User: I have a target and a 65-residue minibinder to start from. What is the target, and what does the site look like?
Target sequence: MKLTDLYEVTAKNMLKFRRIDSHQDHFFDLINELYNTAFPLHEQRSNQGRLSILGVDNYYLYALIDVDVFIGFIGAWKFEDFFYIEHIAISSSLRGQGYGKRVLDAFCTKHCKVVLEIDPVVDEISSKRLRFYQQCGFVTYEILHHHPSYHPDREPHELVILSYPEQLSELSYQAFKDCLIHQVMKPAYL
Starting binder: MKKYDVDKEYSLEELAEIFEEYKRLVDEVNSSSEYDPEKFDRAELLAKILKEQGIMNIGGGKNVF

Predicted starting complex, target first:
């Protein structure tokens, strides 16, 4: 395949990121169905919590669309120095087909600096997940991170921070923690 | 309320029933203004069973591919 043919195929196959800013958008219902079944409850906002952030200027809820097919969503926060992916899920019928890498590659190319969280590595499945993110260009932050609960009476849980394209500095990690507490998690407690 | 054990293997029919209850509990918790720890803990138990038996592809933290 010639380089020009590869370039044309890549450009024509770009995924669409449709920002959802109203609960009346048709895709909001599709996202809700996926959200409610994709994550354990302790990783979820309430319905009211999800509605409350939908209108926030720096929160981006994206429907992911491949040639008119809904394939999943991203819920992300734009901060001064990086985007934070809070939630990302591929539709259950489309998992394991390479969409995760396609979505992350497109997102990271457009936004340049990206932060996300994964479960700690404790088995082969979690180890393969870390390798997947490393192949997408993500680097682990070496300090154990405690994510606040979405529910006021529950304990924080341990997550591993990953960042693209390079490891977070101590200063950037502290900035991330401040953004997480004061912007991301604040609506979960109202 | 049917009692479930995380160490027990369940049939596909039983797992379908567990998944329907899980979806109902998640909807109830997320639509309520009041915190119900029993519903929350029940939902977390069912999610663990579904994840361990391959029915739910719950990703690391908040990421599912």
């Amino acid at each position: 395949m010639k380089l020009t043919d590869l370039y044309e195929v890549t450009a024509k196959n770009m995924l669409k990121f449709r920002r959802i800013d109203s609960h009346q958008d048709h895709f909001f219902d599709l996202i809700n169905e996926l959200y409610n079944t994709a994550f354990p409850l302790h990783e979820q906002r309430s319905n009211q919590g999800r509605l409350s952030i939908l209108g926030v200027d720096n929160y981006y809820l994206y429907a992911l669309i491949d040639v008119d097919v809904f394939i999943g969503f991203i819920g992300a926060w734009k901060f001064e120095d990086f985007f934070y992916i809070e939630h990302i899920a591929i539709s259950s019928s489309l998992r394991g087909q390479g969409y995760g890498k396609r979505v992350l590659d497109a997102f990271c190319t457009k936004h340049c600096k990206v932060v996300l969280e994964i479960d700690p590595v404790v088995d082969e499945i979690s180890s393969k997940r870390l390798r997947f993110y490393q192949q997408c260009g993500f680097v682990t932050y070496e300090i154990l991170h405690h994510h606040p609960s979405y529910h006021p009476d529950r304990e924080p849980h341990e997550l591993v921070i990953l960042s693209y394209p390079e490891q977070l500095s101590e200063l950037s990690y502290q900035a991330f923690k401040d953004c997480l507490i004061h912007q991301v998690m604040k609506p979960a407690y109202l | 309320m049917k009692k479930y054990d995380v160490d027990k293997e369940y049939s596909l029919e039983e797992l379908a029933e567990i998944f329907e209850e899980y979806k109902r509990l998640v909807d109830e918790v997320n639509s309520s203004s009041e915190y119900d720890p029993e519903k929350f803990d029940r939902a977390e138990l069912l999610a663990k069973i579904l994840k361990e038996q391959g029915i739910m592809n719950i990703g690391g933290g908040k990421n599912v591919f």

Advisor: The target is an N-acetyltransferase domain-containing protein from Xenorhabdus khoisanae, a member of a broad family that transfers acetyl groups from acetyl-CoA. The site is mixed. Target residues A38, F39, P40 and L41 form a greasy stretch, and strand residues I88, A89 and I90 form another, with F132 and Y133 close by. Around them lie charged target residues: D119, D123, R129 and R154. The binder lays two helices and a C-terminal tail across this surface. Nothing here has been measured at the bench: the structures and the binding outcomes are all computed.

User: The first trial is K51Y. K51 is on the binder's helix 2, only lightly in contact with target D119. True or false: the variant is predicted to bind less tightly than the parent?

Advisor: False; it is predicted to bind more tightly, so K51Y joins the parent. Y51 packs on target D123 and I125 and hydrogen-bonds to D123. The likely reason is that an aromatic ring with a hydroxyl can use both a greasy and a polar neighbour.

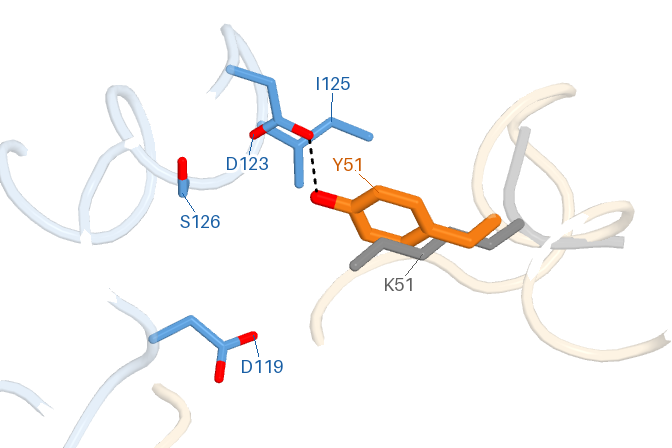
K51Y in close-up, with the old side chain gray, the new one orange, and target residues D119, D123, I125 and S126 blue. Each close-up shows one of several predicted models, with close polar atoms joined by dashes; the text goes by what most predictions agree on, which may be fewer bonds.

User: Next is F65S, at the end of the binder's tail. In this parent, F65 has no steady contact with the target. What does the mutation do to predicted affinity?

Advisor: Nothing meaningful; predicted affinity holds steady, and the parent keeps F65. S65 only grazes target R95 and G96. Presumably little changes because the phenylalanine had no firm contact to lose.

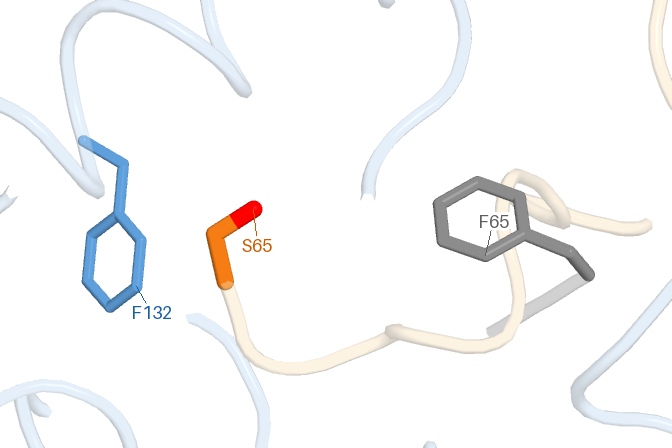
F65S in close-up, with target residue F132.

User: The next trial is N63D, also in the tail. N63 lies lightly against target I88, E117 and Y133. If adopted, would it be worth keeping for binding?

Advisor: Yes, predicted binding improves, and N63D is carried forward. D63 forms a salt bridge with target R129, and it packs on and hydrogen-bonds to target Y133. Opposite charges meeting at R129 probably help. Y51 loses its hydrogen bond to D123 in this model, yet the overall prediction is still better.

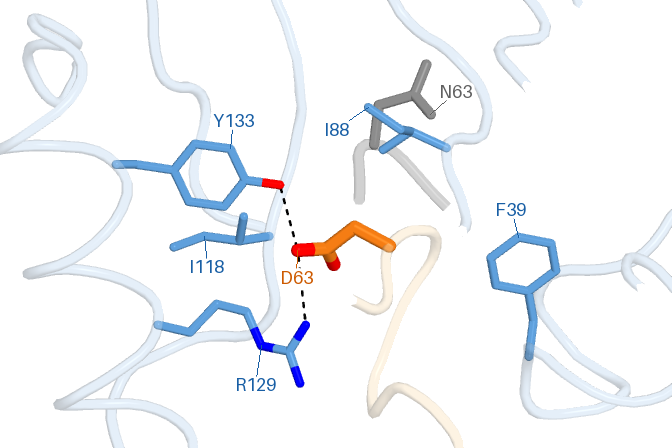
N63D in close-up, with target residues F39, I88, I118, R129 and Y133.

User: F65S comes up again, now on the parent with D63. Here F65 packs on target I88, I90, G100, L104, F132 and Y133, and its backbone pairs with G96. What does the mutation do to predicted binding?

Advisor: It weakens it, so F65 stays. S65 keeps the backbone pairing with G96 but packs only on F132. The same swap was neutral when F65 had no steady contact; here a large ring appears to be giving up a greasy surface that a small polar side chain can't cover.

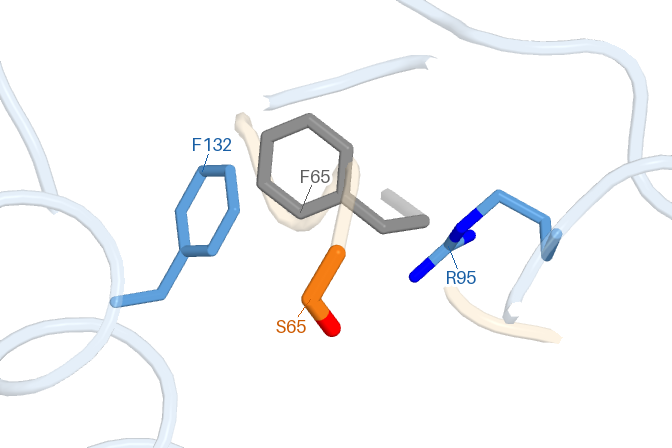
F65S in close-up on the later parent, with target residues R95 and F132.

User: The next trial combines F19G, Y22F, I58R and G60N. F19 packs on target T37, the Y22 side chain hydrogen-bonds to the backbone of F39, and I58 and G60 make only light contacts with the target's loops. Does the variant lose or gain predicted affinity relative to the parent?

Advisor: It loses affinity, by a large margin in the prediction, and the parent is unchanged. G19 has no steady contact, F22 packs on T37 without the bond to F39, and R58 gains a salt bridge with D119. Backbone pairing between binder G59 and target A38 also disappears. The four mutations came together, so the loss can't be assigned to any one of them.

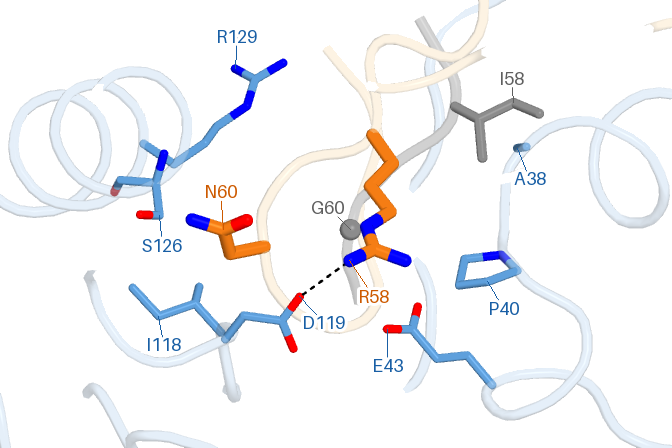
G60N and I58R in close-up, with target residues A38, P40, E43, I118, D119, S126 and R129.

User: Now E44N, on helix 2. The E44 side chain hydrogen-bonds to the backbone of target L41 and H42 and to the H42 side chain, which it also packs on. Does the mutation reduce predicted binding?

Advisor: Yes, it reduces it greatly, and E44 stays. N44 only grazes L41. Asparagine is shorter and uncharged, so it probably can't replace that set of bonds. The model also loses two neighbouring contacts, Y22 with F39 and D41 with R154.

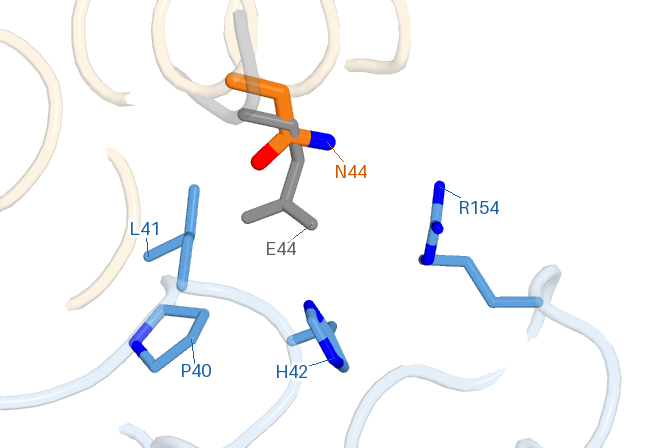
E44N in close-up, with target residues P40, L41, H42 and R154.

User: The next trial is Y51K, which restores the starting residue at 51. Y51 now packs on target I125. True or false: the variant is predicted to bind less tightly than the parent?

Advisor: True, it is predicted to bind far less tightly, so Y51 stays. K51 has no steady contact with the target. Losing the ring's packing on I125 is the likely cause, and it agrees with the gain seen when tyrosine first came in.

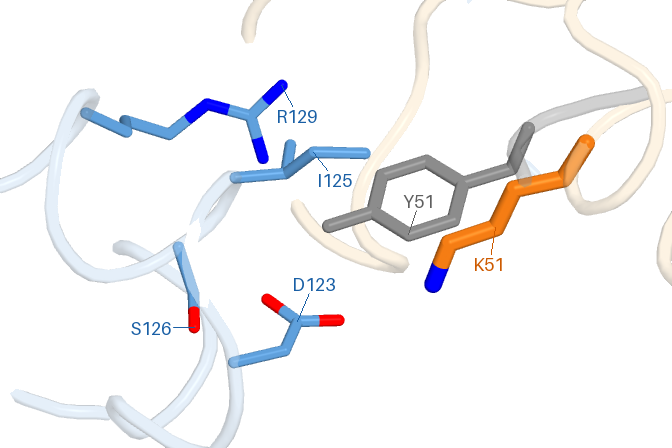
Y51K in close-up, with target residues D123, I125, S126 and R129.

User: The next trial makes four changes: Y35A, E44I, V64E and F65E. Y35 packs on target P152 and bonds to R154; E44 holds L41 and H42; V64 packs on A38, A89 and R95; F65 covers the greasy patch around I88, I90 and F132. What does the set do to predicted affinity?

Advisor: It lowers it greatly, and none of the four is kept. A35 and E65 make only slight contacts, I44 packs on H42 without the hydrogen bonds, and E64 packs on I90 and F132. The whole pose shifts. Charged side chains probably suit the greasy patch poorly, but the trial can't separate that from the other changes.

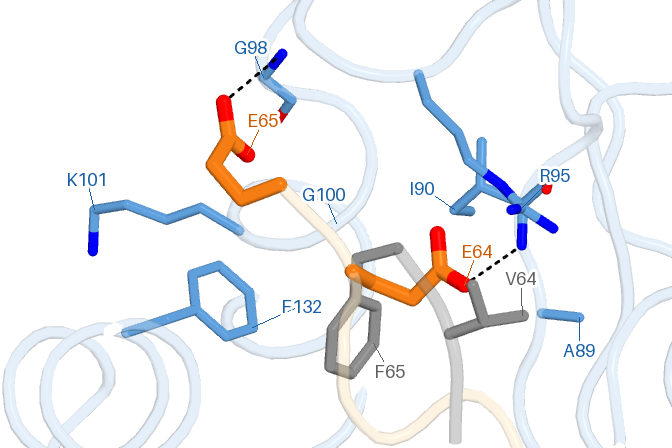
V64E and F65E in close-up, with target residues A89, I90, R95, G98, G100, K101 and F132.

User: Another set of four: Y22R, F40Y, A47E and F65S. The Y22 side chain bonds to the backbone of target F39, F40 packs on L41, H42, H151 and R154, A47 packs on P40, and F65 is on its greasy patch. If adopted, would the set be worth keeping?

Advisor: Yes, predicted binding improves with it, and all four are carried forward. The R22 side chain hydrogen-bonds to the backbone of N36 and F39 and to the N36 side chain. Y40 keeps all the packing of F40. E47 packs on P40 and L41 and bonds to the L41 backbone. S65 keeps only its G96 pairing and F132. The added polar contacts may outweigh what F65 gave up, but the set doesn't show which mutation helps.

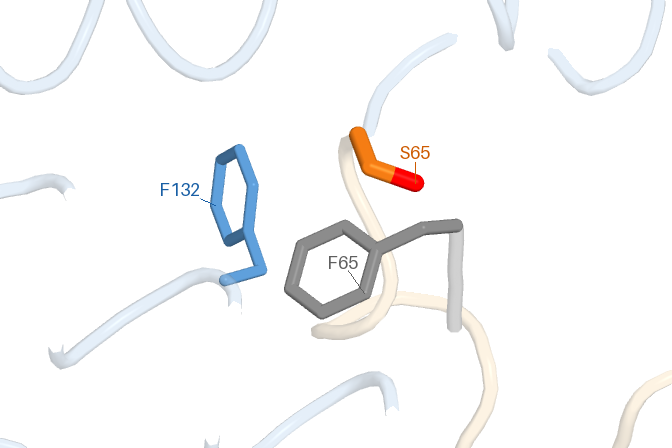
F65S, one of the four mutations, in close-up with target residue F132.

User: On this new parent, the next trial is S31N. S31, on helix 1, lies lightly against target N47. What does it do to predicted binding?

Advisor: Nothing notable; predicted binding holds steady, and S31 stays. N31 does hydrogen-bond to N47, and the contacts don't explain why that brings no gain.

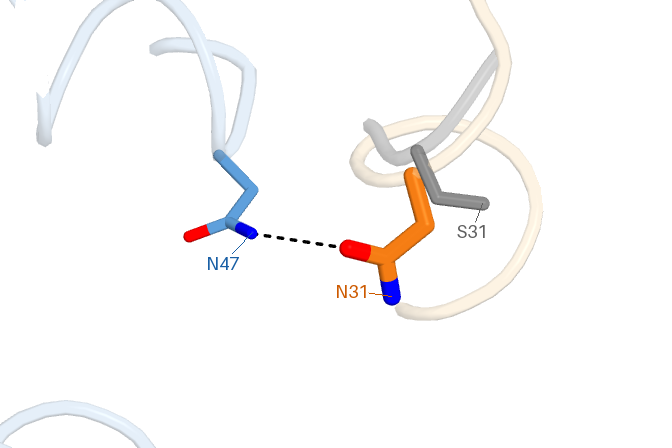
S31N in close-up, with target residue N47.

User: Next is E47Q. E47 packs on target P40 and L41, and its side chain bonds to the L41 backbone. Does the variant lose or gain predicted affinity relative to the parent?

Advisor: Neither; the two are predicted to be about equal, and E47 stays. Q47 still packs on P40 and bonds to the L41 backbone. Both side chains are polar and similar in size, so the negative charge itself seems to matter little here.

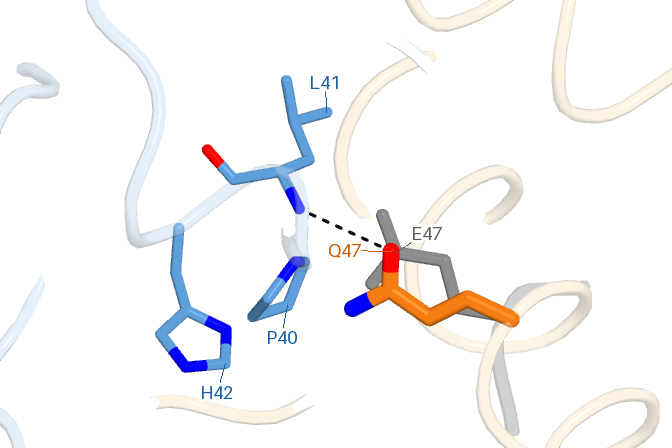
E47Q in close-up, with target residues P40, L41 and H42.

User: Now Y40F, with Y40 packed on target L41, H42, H151 and R154. Does it reduce predicted binding?

Advisor: No, predicted binding holds, and Y40 stays. F40 packs on the same four residues, which suggests that the ring does the work and the hydroxyl adds little.

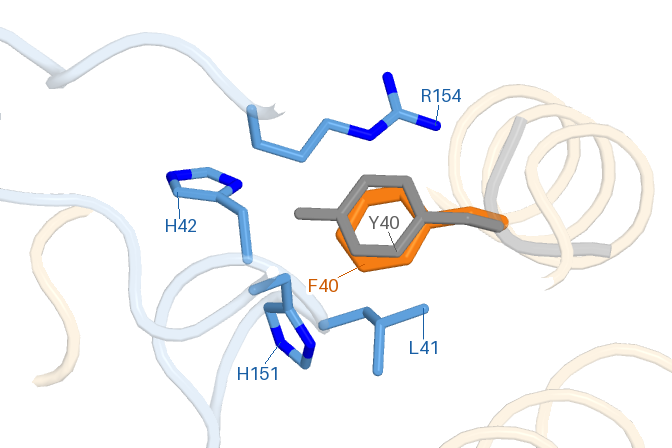
Y40F in close-up, with target residues L41, H42, H151 and R154.

User: The next trial joins N30H, M56D, I58K and G61A. N30 bonds to target Q44, packs on S46 and pairs with N47 through its backbone; M56 packs on T37, I58 on P40, and G61 is close to I88. True or false: the variant is predicted to bind less tightly than the parent?

Advisor: True, it is predicted to bind less tightly, and the parent is unchanged. Yet H30 keeps its bonds and adds one to the R45 backbone, D56 forms a salt bridge with R129, and A61 pairs with I88. The packing of M56 on T37 and of I58 on P40 is gone, but the contacts don't settle which change is to blame.

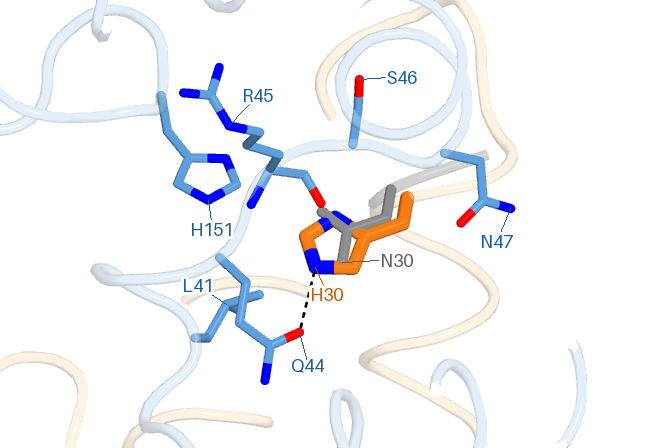
N30H in close-up, with target residues L41, Q44, R45, S46, N47 and H151.

User: Next is D41E. D41 forms a salt bridge with target R154. What does the mutation do to predicted affinity?

Advisor: Nothing meaningful; predicted affinity holds steady, and D41 stays. E41 makes the same salt bridge, so either acid appears to satisfy the arginine.

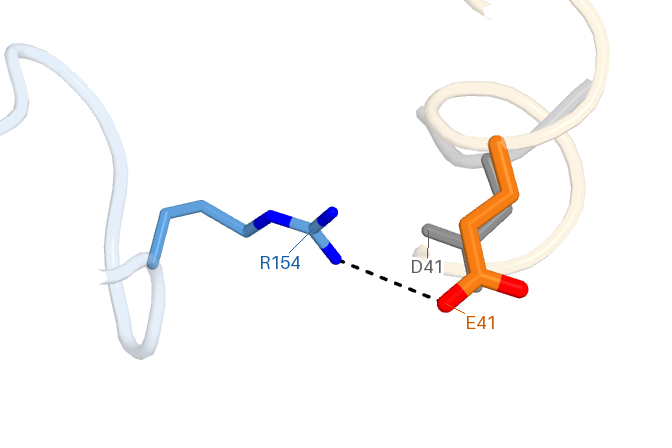
D41E in close-up, with target residue R154.

User: The next trial combines V29Y, N30H, A43T and G59I. V29 packs on target L41, N30 holds Q44, S46 and N47, and A43 and G59 make light contacts. If adopted, would the set be worth keeping?

Advisor: No, predicted binding declines sharply with it, and the parent stands. The model doesn't settle on a reliable placement for this variant, so its new contacts can't be read and the cause stays open.

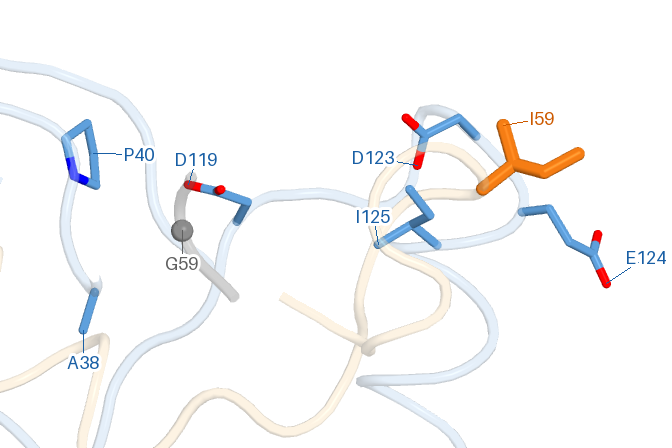
G59I in close-up, with target residues A38, P40, D119, D123, E124 and I125.

User: That was the last trial. Which design is best, and how does it compare with the start?

Advisor: The best is the parent that came out of the Y22R, F40Y, A47E and F65S set, which also carries K51Y and N63D. It is predicted to bind far better than the starting design.
Final binder: MKKYDVDKEYSLEELAEIFEERKRLVDEVNSSSEYDPEKYDRAELLEKILYEQGIMNIGGGKDVS

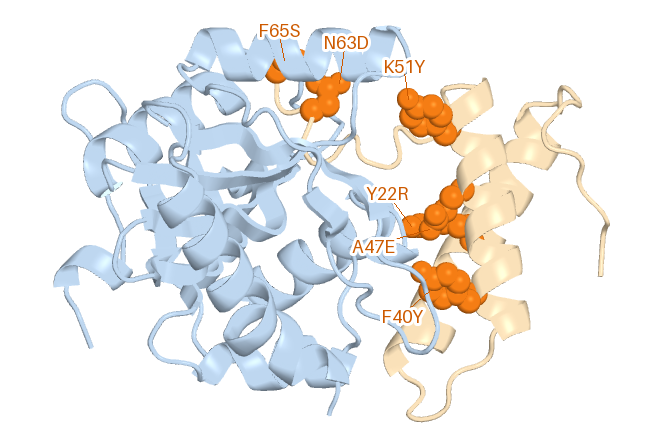
The whole final complex, with the target pale blue, the binder pale orange, and the side chains that differ from the start shown as orange spheres.

User: So what does this target want from a binder?

Advisor: The predictions favor helix 2 as the main anchor. Position 51 wants tyrosine rather than lysine, to pack near target I125. Position 44 wants glutamate, to hold L41 and H42; asparagine there costs a great deal. Position 40 wants an aromatic ring, with or without the hydroxyl, and position 41 an acid for R154. Position 47 accepts glutamate or glutamine equally.

On helix 1, R22 reaches N36 and F39 in the best design, though its own share of the gain is untested. Valines 26 and 29 pack on L41, and N30 holds the Q44 to N47 loop; the sets that changed N30 did worse, but never on its own.

In the tail, aspartate is favored over asparagine at 63, probably for R129, although that salt bridge isn't steady in every model. Position 65 depends on context: phenylalanine is better when it is packed on the greasy patch, yet serine sits in the best design. It is safest to avoid placing charge at 64 and 65, or making several changes at once across 56 to 61. Sets that did so are predicted to bind worse, though no single residue in them can be blamed.